# Nanobody mutations against the putative metal-dependent hydrolase F7888_07520

Target, the putative metal-dependent hydrolase F7888_07520 (possibly one domain of it): MDHRYPIGTFEFEGEITNGVINDWIDQIEELPKLLREAVKELNNEQLDTPYRSGGWTVRQVIHHISDSHMNAYVRFKLALTEENPVIKPYDEGKWAELSDYTMPIDLSLSLLEALHSRLTNLLRSLNIEDTKKTFIHPDSGEVSIGLNIGIYAWHGRHHLAHITSLIKHKGW

Starting nanobody, numbered sequentially along the chain: QVQLVESGGALVQPGGSLRLSCAASGFTISDGSLRWYRQAPGKEREWVAGMRISKGRTSYEDSVKGRFTISRDDARNTVYLQMNSLKPEDTAVYYCNVLGVIEYWGQGTQVTVSS

The predicted pose of the binder on its target:
């Protein structure tokens, strides 16, 4: 198992249909509950364990998901309300070193619950033509809303798998 | 051992009905999403139907909406897909998926709709 990519990288071939979009939205909607269930019995020592050698701690992973998905939420709204806007990327490694990444995980878990509730309500209101609207990521180029739904369905489960793989490896 | 096992796939004439079952063993279906996928020969696997366990909300691919119904029986730890008004284009291997903290896939069951 590749501990850095336990469920692989995001790959999608074929047409982004309503069915594919609905499946991705369901994954986004379920993530906060699944994440809370995965970590609810971990103590502070466990939370402060890196998920792999040289990787983030479980605590950092949880706060990162919150930061990443707040950025994604904004990018969705910009793409829906502006013509192909350029979004600002962020240095996730440096963000994970800021002092708020040492805080209790419940802050980010609660934030994710509210954030994903608003996000999935918004995404379910879109028709297929809305999903073709785009934004520009300075590093990766043009990204459609439809593809971005898939990326963030994967991203949430990517990091959930970091945590669950660690729990399994440690026998916790 | 932990597994999902589909059953109920068969050869059926157009317009017929089938009920697929997906039994979980080694874990309890309790949270997350229940899904059915299908893969026709030479095609990519596609999502067919889903159910959110905690809310009971169901959703369906457009081509099966009104014909297929996903459901579950908690006492039997089993997921179902009722398929009515079957068409030749429904021919595929059908896979059960339970997406919780861990994702589980079944081995698939063959549905063939042919006169």
């Amino acid at each position: 198992m590749d501990h850095r990519y336990p469920i692989g990288t995001f790959e999608f071939e074929g047409e982004i249909t309503n069915g594919v979009i609905n499946d991705w939205i369901d994954q986004i909607e379920e993530l906060p509950k699944l994440l809370r269930e995965a970590v609810k019995e971990l103590n502070n020592e466990q939370l402060d364990t890196p998920y792999r050698s040289g990787g983030w701690t479980v605590r950092q992973v949880i706060h990162h998901i919150s930061d990443s998905h707040m950025n994604a939420y904004v990018r969705f709204k910009l793409a829906l309300t502006e013509e192909n806007p350029v979004i600002k990327p962020y240095d996730e490694g440096k963000w994970a070193e800021l002092s708020d990444y040492t805080m209790p995980i419940d802050l980010s878990l609660s934030l994710l619950e509210a954030l994903h509730s608003r996000l999935t309500n918004l995404l379910r209101s879109l028709n297929i033509e809305d999903t073709k609207k785009t934004f520009i990521h300075p590093d990766s180029g043009e990204v459609s809303i439809g593809l971005n739904i898939g990326i963030y369905a994967w991203h949430g489960r990517h990091h959930l798998a970091h945590i669950t793989s660690l729990i399994k490896h440690k026998g916790w | 051992q932990v597994q999902l096992v589909e059953s109920g796939g068969a050869l059926v004439q157009p317009g017929g009905s089938l009920r697929l079952s997906c039994a979980a063993s080694g874990f309890t279906i309790s949270d997350g999403s229940l899904r059915w996928y299908r893969q026709a020969p030479g095609k990519e696997r596609e999502w067919v139907a889903g159910m959110r366990i905690s809310k009971g909300r169901t959703s369906y691919e457009d081509s099966v909406k009104g014909r297929f119904t996903i459901s579950r029986d908690d006492a039997r730890n089993t997921v179902y897909l009722q398929m009515n008004s079957l068409k030749p284009e429904d021919t595929a291997v059908y896979y059960c998926n339970v997406l919780g903290v861990i994702e589980y896939w079944g081995q698939g069951t063959q549905v063939t709709v042919s006169s």

All structures and effects on binding are a model's predictions, presumably reasonable, and none was measured.

## Glutamine in place of Glu103

The binder's Glu103, in CDR3, only grazed the target's Arg157. The candidate ranked worse than the starting design, which remained the baseline. It could not be placed on the target with confidence. Glutamine keeps glutamate's shape without its charge, so a lost attraction to Arg157 may have mattered, though so faint a contact explained little.

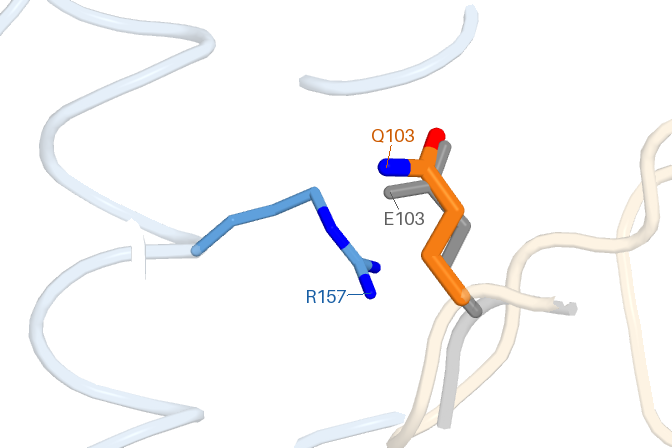
Glutamine in place of Glu103, overlaid on the baseline pose near Arg157, with the old side chain gray, the new one orange and target residues blue. Throughout, dashed lines are the polar contacts of just the one model drawn; some don't hold up in repeat predictions, and the text doesn't count them.

## Histidine in place of Arg35, leucine in place of Val101

Arg35 of CDR1 formed a salt bridge with the target's Asp23, and Val101 of CDR3 packed against the target's Leu34, Glu37 and Thr164. Predicted binding was weaker, and no reliable pose emerged. Histidine is shorter than arginine and mostly neutral, so it probably could not keep the bridge, while leucine may have crowded valine's space.

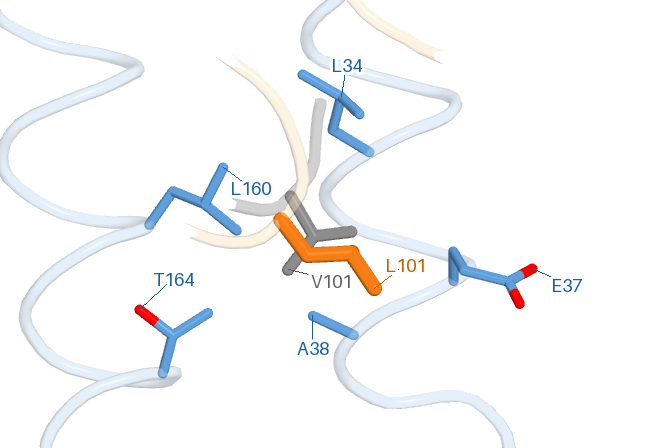
Leucine in place of Val101, with the target's Leu34, Glu37 and Thr164.

## Leucine in place of Arg35, serine in place of Arg52, valine in place of Leu99

Besides Arg35's bridge to the target's Asp23, Arg52 of CDR2 packed and paired with the target's Glu29 and Glu30. Leu99 of CDR3 rested on the target's Gln27 and Arg157. The predicted effect was negative, leaving the binding mode uncertain. Removing two positive charges from an acidic surface while shortening a packing residue offered several possible causes.

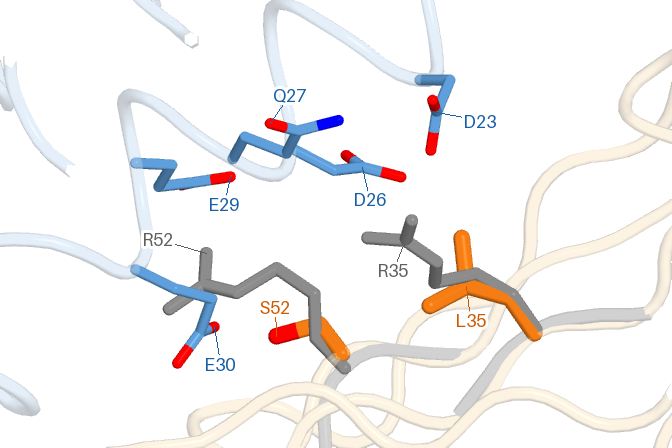
Serine in place of Arg52 and leucine in place of Arg35, overlaid on the baseline pose by the target's Asp23, Glu29 and Glu30.

## Lysine in place of Gly32, asparagine in place of Ser54, phenylalanine in place of Glu103

All three original residues made marginal contact: Gly32 of CDR1 with the target's Glu30 and Leu34, Ser54 of CDR2 with its Glu30 and Lys33, and Glu103 with its Arg157. This candidate ranked worse and had no dependable pose. Each replacement was larger, and the glycine in particular may have had no room for a side chain.

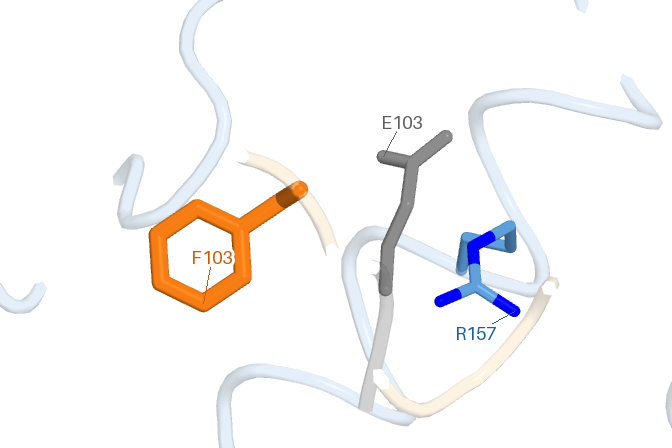
Phenylalanine in place of Glu103, overlaid on the baseline pose beside the target's Arg157.

## Arginine in place of Asp31, proline in place of Gly32, leucine in place of Arg57

Asp31 of CDR1 formed a salt bridge with the target's Lys33 but lay near its like-charged Glu37. Gly32 hardly touched the target, and Arg57 of CDR2 paired with the target's Glu29, close to its Arg124. Predicted affinity was lower, with no trustworthy complex. The mutations removed the charges behind two salt bridges, and proline may have distorted CDR1.

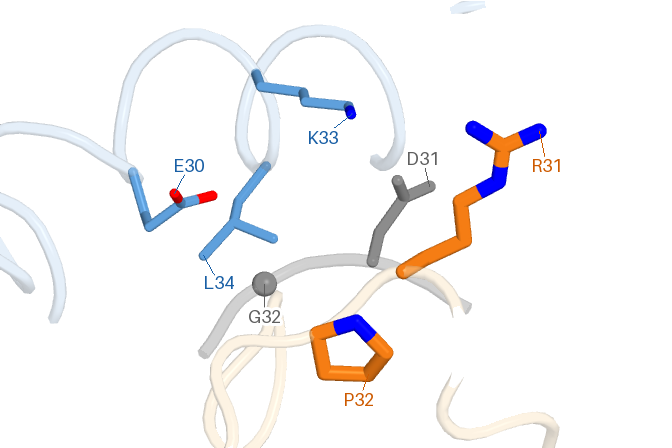
Arginine in place of Asp31 and proline in place of Gly32, overlaid on the baseline pose near the target's Glu30, Lys33 and Leu34.

## Lysine in place of Ser33, phenylalanine in place of Gly100

Ser33 of CDR1 brushed the target's Asp26 and Glu30, while the backbone of Gly100 in CDR3 hydrogen-bonded to the target's Arg157. The pair was expected to reduce affinity, and the pose became uncertain. Lysine suited its acidic neighbors in charge, but either large side chain could have held the nanobody away from the surface.

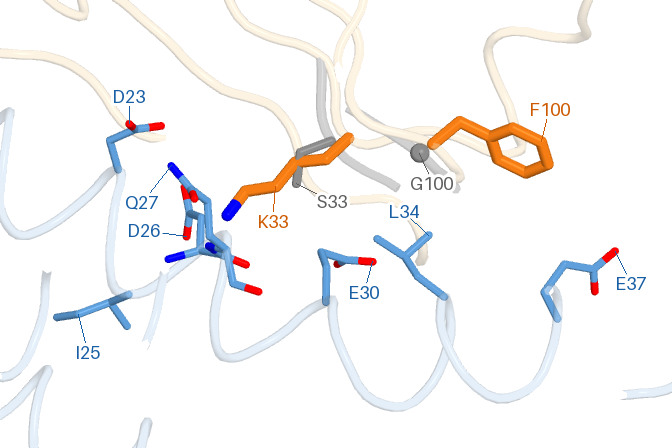
Phenylalanine in place of Gly100 and lysine in place of Ser33, overlaid on the baseline pose with the target's Asp26, Glu30 and Leu34.

## Glutamate in place of Asp31, tyrosine in place of Arg35, histidine in place of Val101

The binder's Asp31 and Arg35 paired with the target's Lys33 and Asp23, respectively, and Val101 lay against the target's Leu34, Glu37 and Thr164. The candidate ranked worse, without a confident placement. Glutamate preserved a charge, but tyrosine could not form a salt bridge, and histidine brought a polar ring to a partly nonpolar patch.

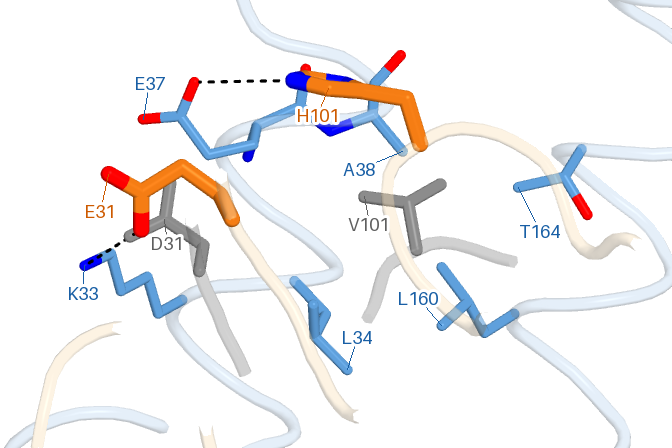
Histidine in place of Val101 and glutamate in place of Asp31, with the target's Lys33, Leu34, Glu37 and Thr164.

## Proline in place of Arg35, threonine in place of Ser59

The binder's Arg35 supplied the bridge to the target's Asp23, whereas Ser59 of CDR2 just reached the target's Asp26. Predicted binding weakened, and no convincing pose was found. Proline seemed the likelier cause, since it removes both the charge and a backbone hydrogen-bond donor, but it was not tested alone.

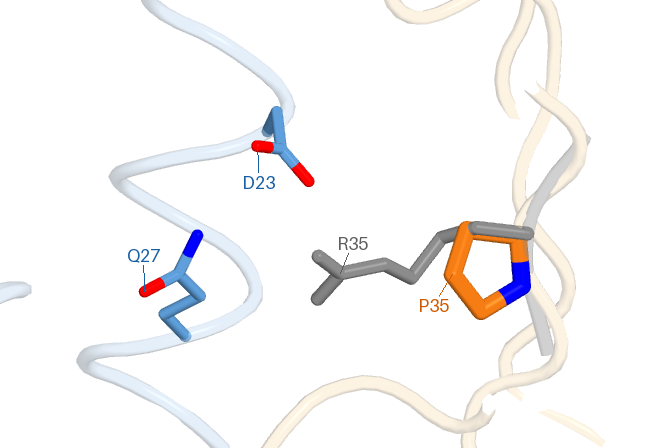
Proline in place of Arg35, overlaid on the baseline pose near the target's Asp23 and Gln27.

## Methionine in place of Gly32, serine in place of Gly100, aspartate in place of Glu103

The binder's Gly32 skimmed the target's Glu30 and Leu34. Gly100 hydrogen-bonded through its backbone to the target's Arg157, which Glu103 touched lightly. The predicted effect was negative, again without a reliable pose, so the starting design stayed the baseline. Glycine allows close approach and unusual backbone angles, and either loop may have needed that freedom.

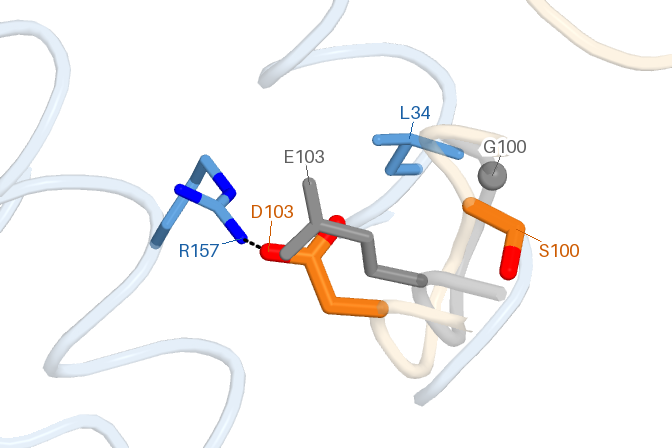
Serine in place of Gly100 and aspartate in place of Glu103, with the target's Leu34 and Arg157.

## Valine in place of Ser33

The binder's Ser33 made only glancing contact with the target's Asp26 and Glu30. This single mutation ranked far better and became the baseline.

Valine packed against the target's Asp26, Gln27 and Glu30. Nearby, the binder's Arg35 gained packing on the target's Asp23, and Arg52 gained packing and a salt bridge with the target's Asp26. The binder's Arg57 no longer lay close to the target's Arg124. Even acidic side chains have nonpolar stems, and a compact, branched residue probably filled a gap among them that serine left open.

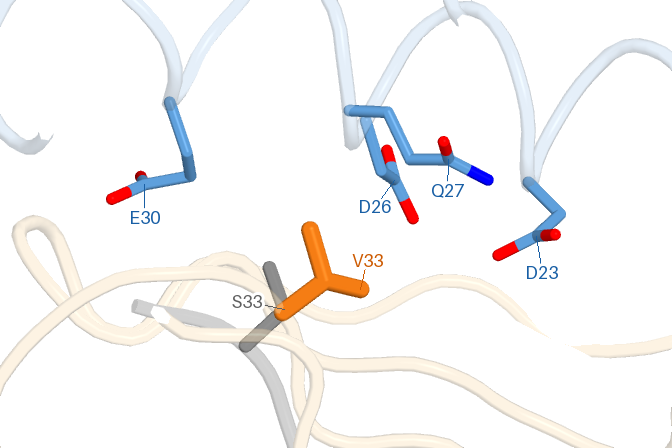
Valine in place of Ser33, with the target's Asp23, Asp26, Gln27 and Glu30.

## Isoleucine in place of Thr58, tyrosine in place of Ile102

Neither Thr58 of CDR2 nor Ile102 of CDR3 had a steady contact with the target. Together the mutations were expected to enhance affinity, and both were carried forward.

Tyr102 packed on the target's Thr164, while Ile58 stayed out of steady contact. Other contacts shifted: the binder's Arg52 traded a bridge with the target's Asp26 for one with Glu30, and Val33 lost its packing on that glutamate. The ring's longer reach was a plausible source of the gain, though an indirect effect of Ile58 remained possible.

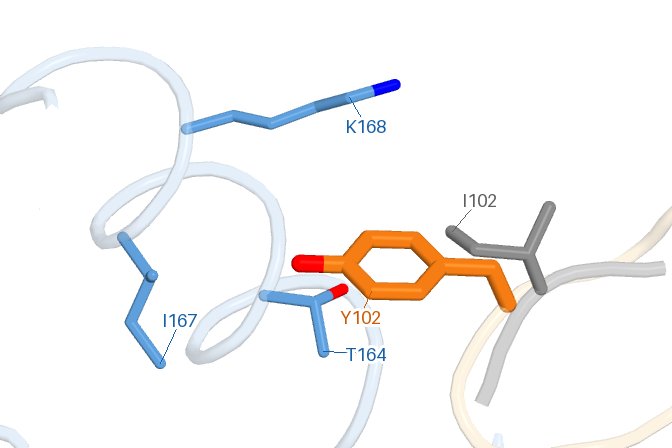
Tyrosine in place of Ile102, with the target's Thr164, Ile167 and Lys168.

## Glutamine in place of Tyr102

The binder's Tyr102 rested on the target's Thr164. Predicted affinity was lower with glutamine, so tyrosine stayed. Gln102 made no lasting contact, and the binder's Val101 shifted its packing from the target's Glu37 and Ala38 to Thr164. This isolated mutation suggested that a broad ring served the position better than a flexible polar chain.

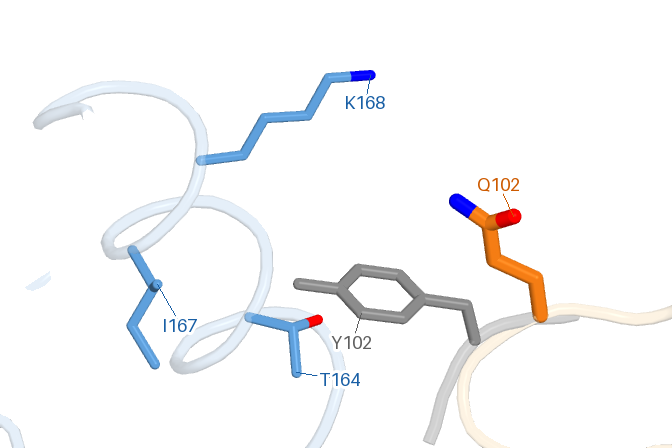
Glutamine in place of Tyr102, with the target's Thr164, Ile167 and Lys168.

## Asparagine in place of Gly32, glycine in place of Val101

In this baseline, the backbone of the binder's Gly32 hydrogen-bonded to the target's Glu30, and Val101 packed on the target's Leu34, Glu37 and Ala38. Predicted binding was much weaker, with no confident pose. Glycine removed valine's packing surface, and asparagine may have obstructed the close approach of CDR1.

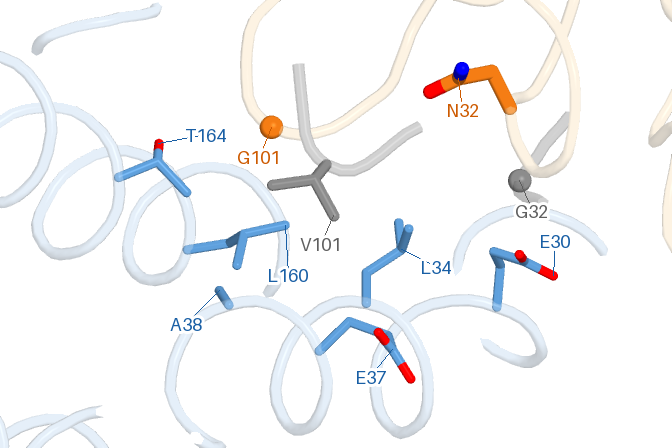
Glycine in place of Val101 and asparagine in place of Gly32, with the target's Glu30, Leu34, Glu37 and Ala38.

## Proline in place of Ser59, phenylalanine in place of Tyr102

The binder's Ser59 now grazed the target's Asn22, and Tyr102 lay on its Thr164. The candidate ranked worse and was dropped. Yet Pro59 packed on Asn22, Phe102 kept the Thr164 contact, and framework Trp47 gained packing on the target's Val20. The contacts did not explain the loss, which might have reflected backbone strain from proline or the missing hydroxyl.

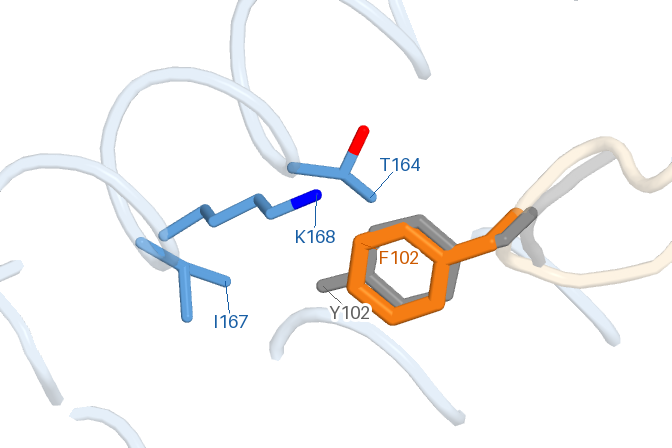
Phenylalanine in place of Tyr102, with the target's Thr164, Ile167 and Lys168.

## Isoleucine in place of Asp31, arginine in place of Leu99, proline in place of Val101

The binder's Asp31 paired with the target's Lys33 but sat near its like-charged Glu30. Leu99 packed on the target's Gln27 and Arg157, and Val101 on its Leu34, Glu37 and Ala38. The predicted effect was strongly negative, and the complex could not be modelled confidently. Arg99 may have been repelled by the target's Arg157, and proline may have reshaped CDR3.

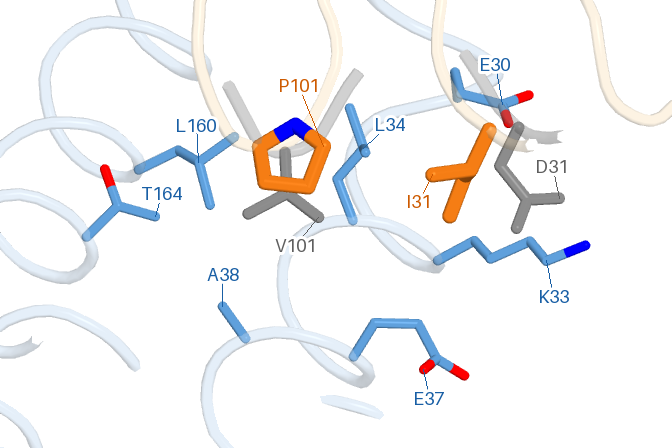
Proline in place of Val101 and isoleucine in place of Asp31, with the target's Lys33, Leu34, Glu37 and Ala38.

## Leucine in place of Ile29, isoleucine in place of Asp31, leucine in place of Arg52

Ile29 of CDR1 had no steady target contact, and Asp31 paired with the target's Lys33 near its Glu30. The binder's Arg52 packed on the target's Asp26, Glu29 and Glu30 and bridged both glutamates, but lay near its Arg124. Predicted affinity was higher, and all three mutations entered the baseline.

Ile31 packed on the target's Lys33, Leu34 and Glu37, Leu52 kept arginine's packing partners, and Leu29 made no steady contact. The binder's Lys55 gained a bridge to the target's Glu29, and Ser54 packed on the target's Lys33, although Val101 lost contact with Leu34. Nonpolar packing and relief of like-charge repulsion apparently outweighed the lost salt bridges. Ile31's presence here also suggested that the CDR3 mutations had caused the preceding loss.

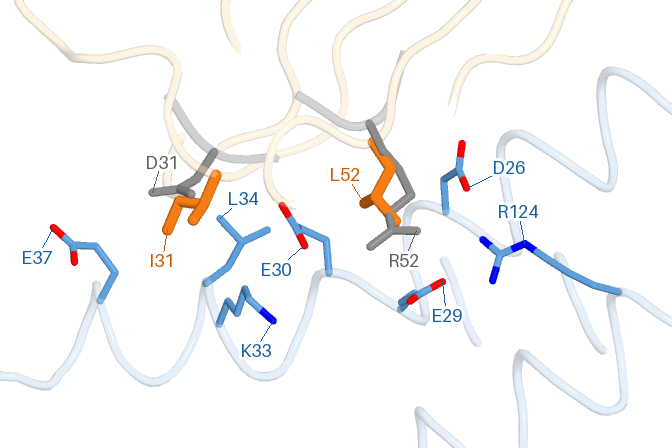
Leucine in place of Arg52 and isoleucine in place of Asp31, with the target's Asp26, Glu29, Glu30, Lys33, Leu34 and Glu37.

## Serine in place of Val33, arginine in place of Tyr102

The binder's Val33 packed on the target's Asp26 and Gln27, and Tyr102 on its Thr164. This pair was expected to reduce affinity and was not kept. Ser33 scarcely reached valine's partners, while Arg102 packed on the target's Thr164 and Lys168 and hydrogen-bonded to the Thr164 backbone. Given valine's earlier gain alone, its removal was the likelier cause, leaving arginine's own effect unresolved.

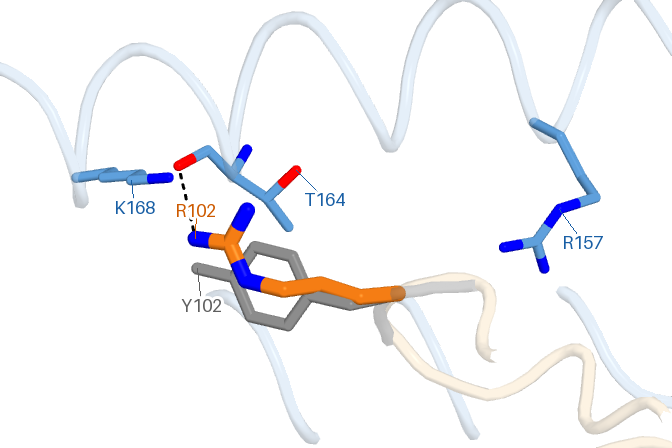
Arginine in place of Tyr102, with the target's Arg157, Thr164 and Lys168.

## Glycine in place of Ile31, leucine in place of Gly32, arginine in place of Leu52

The binder's Ile31 packed on the target's Lys33, Leu34 and Glu37, Gly32 hydrogen-bonded to its Glu30, and Leu52 covered its Asp26, Glu29 and Glu30. The candidate ranked far worse, leaving the baseline unchanged.

Gly31 hardly touched the target, and Leu32 had no steady contact. Arg52 recovered its salt bridges, along with its closeness to the target's Arg124. The binder's Val33 and Ser54 also lost contacts. Restored charge pairs apparently could not offset a loosened CDR1.

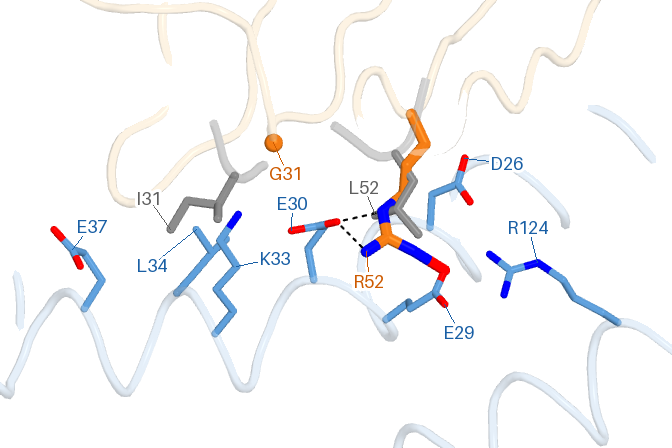
Arginine in place of Leu52 and glycine in place of Ile31, with the target's Glu29, Glu30, Lys33, Leu34 and Arg124.

## The final design and the target's preferences

The best design carried Leu29, Ile31, Val33, Leu52, Ile58 and Tyr102. It ranked far better than the start and had a confidently predicted interface.

Final sequence: QVQLVESGGALVQPGGSLRLSCAASGFTLSIGVLRWYRQAPGKEREWVAGMLISKGRISYEDSVKGRFTISRDDARNTVYLQMNSLKPEDTAVYYCNVLGVYEYWGQGTQVTVSS

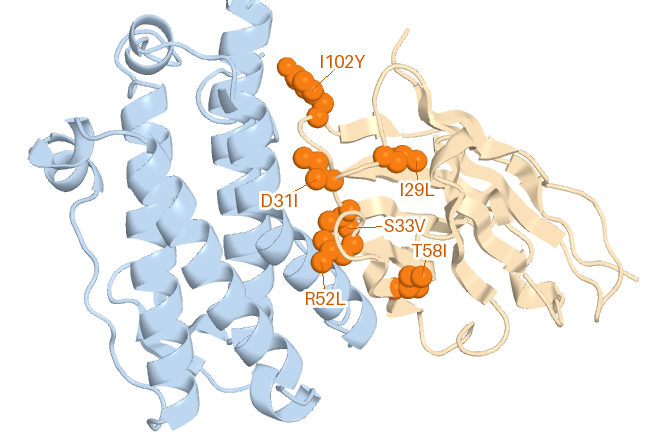
The final complex, with the target pale blue, the binder pale orange and the side chains that differ from the start as orange spheres.

The predictions favored nonpolar packing along the target's charged helical surface from Asp23 to Ala38. The clearest case was valine at binder position 33, against the target's Asp26 and Gln27. Isoleucine at 31 and leucine at 52 fitted the same pattern, although they arrived together with Leu29. In CDR3, the favored arrangement put Leu99 on the target's Gln27 and Arg157, Val101 on its Glu37 and Ala38, and tyrosine rather than glutamine at 102, on its Thr164.

Positive charge remained where the binder's Arg35 met the target's Asp23, beside framework Trp47, and where Lys55 and Arg57 met the target's Glu29. The binder's Gly32 and Gly100 supplied backbone hydrogen bonds to the target's Glu30 and Arg157. The predictions argued against adding side chains to those glycines, replacing Arg35, Leu99 or Val101, and introducing proline, though each such mutation was tested only alongside others.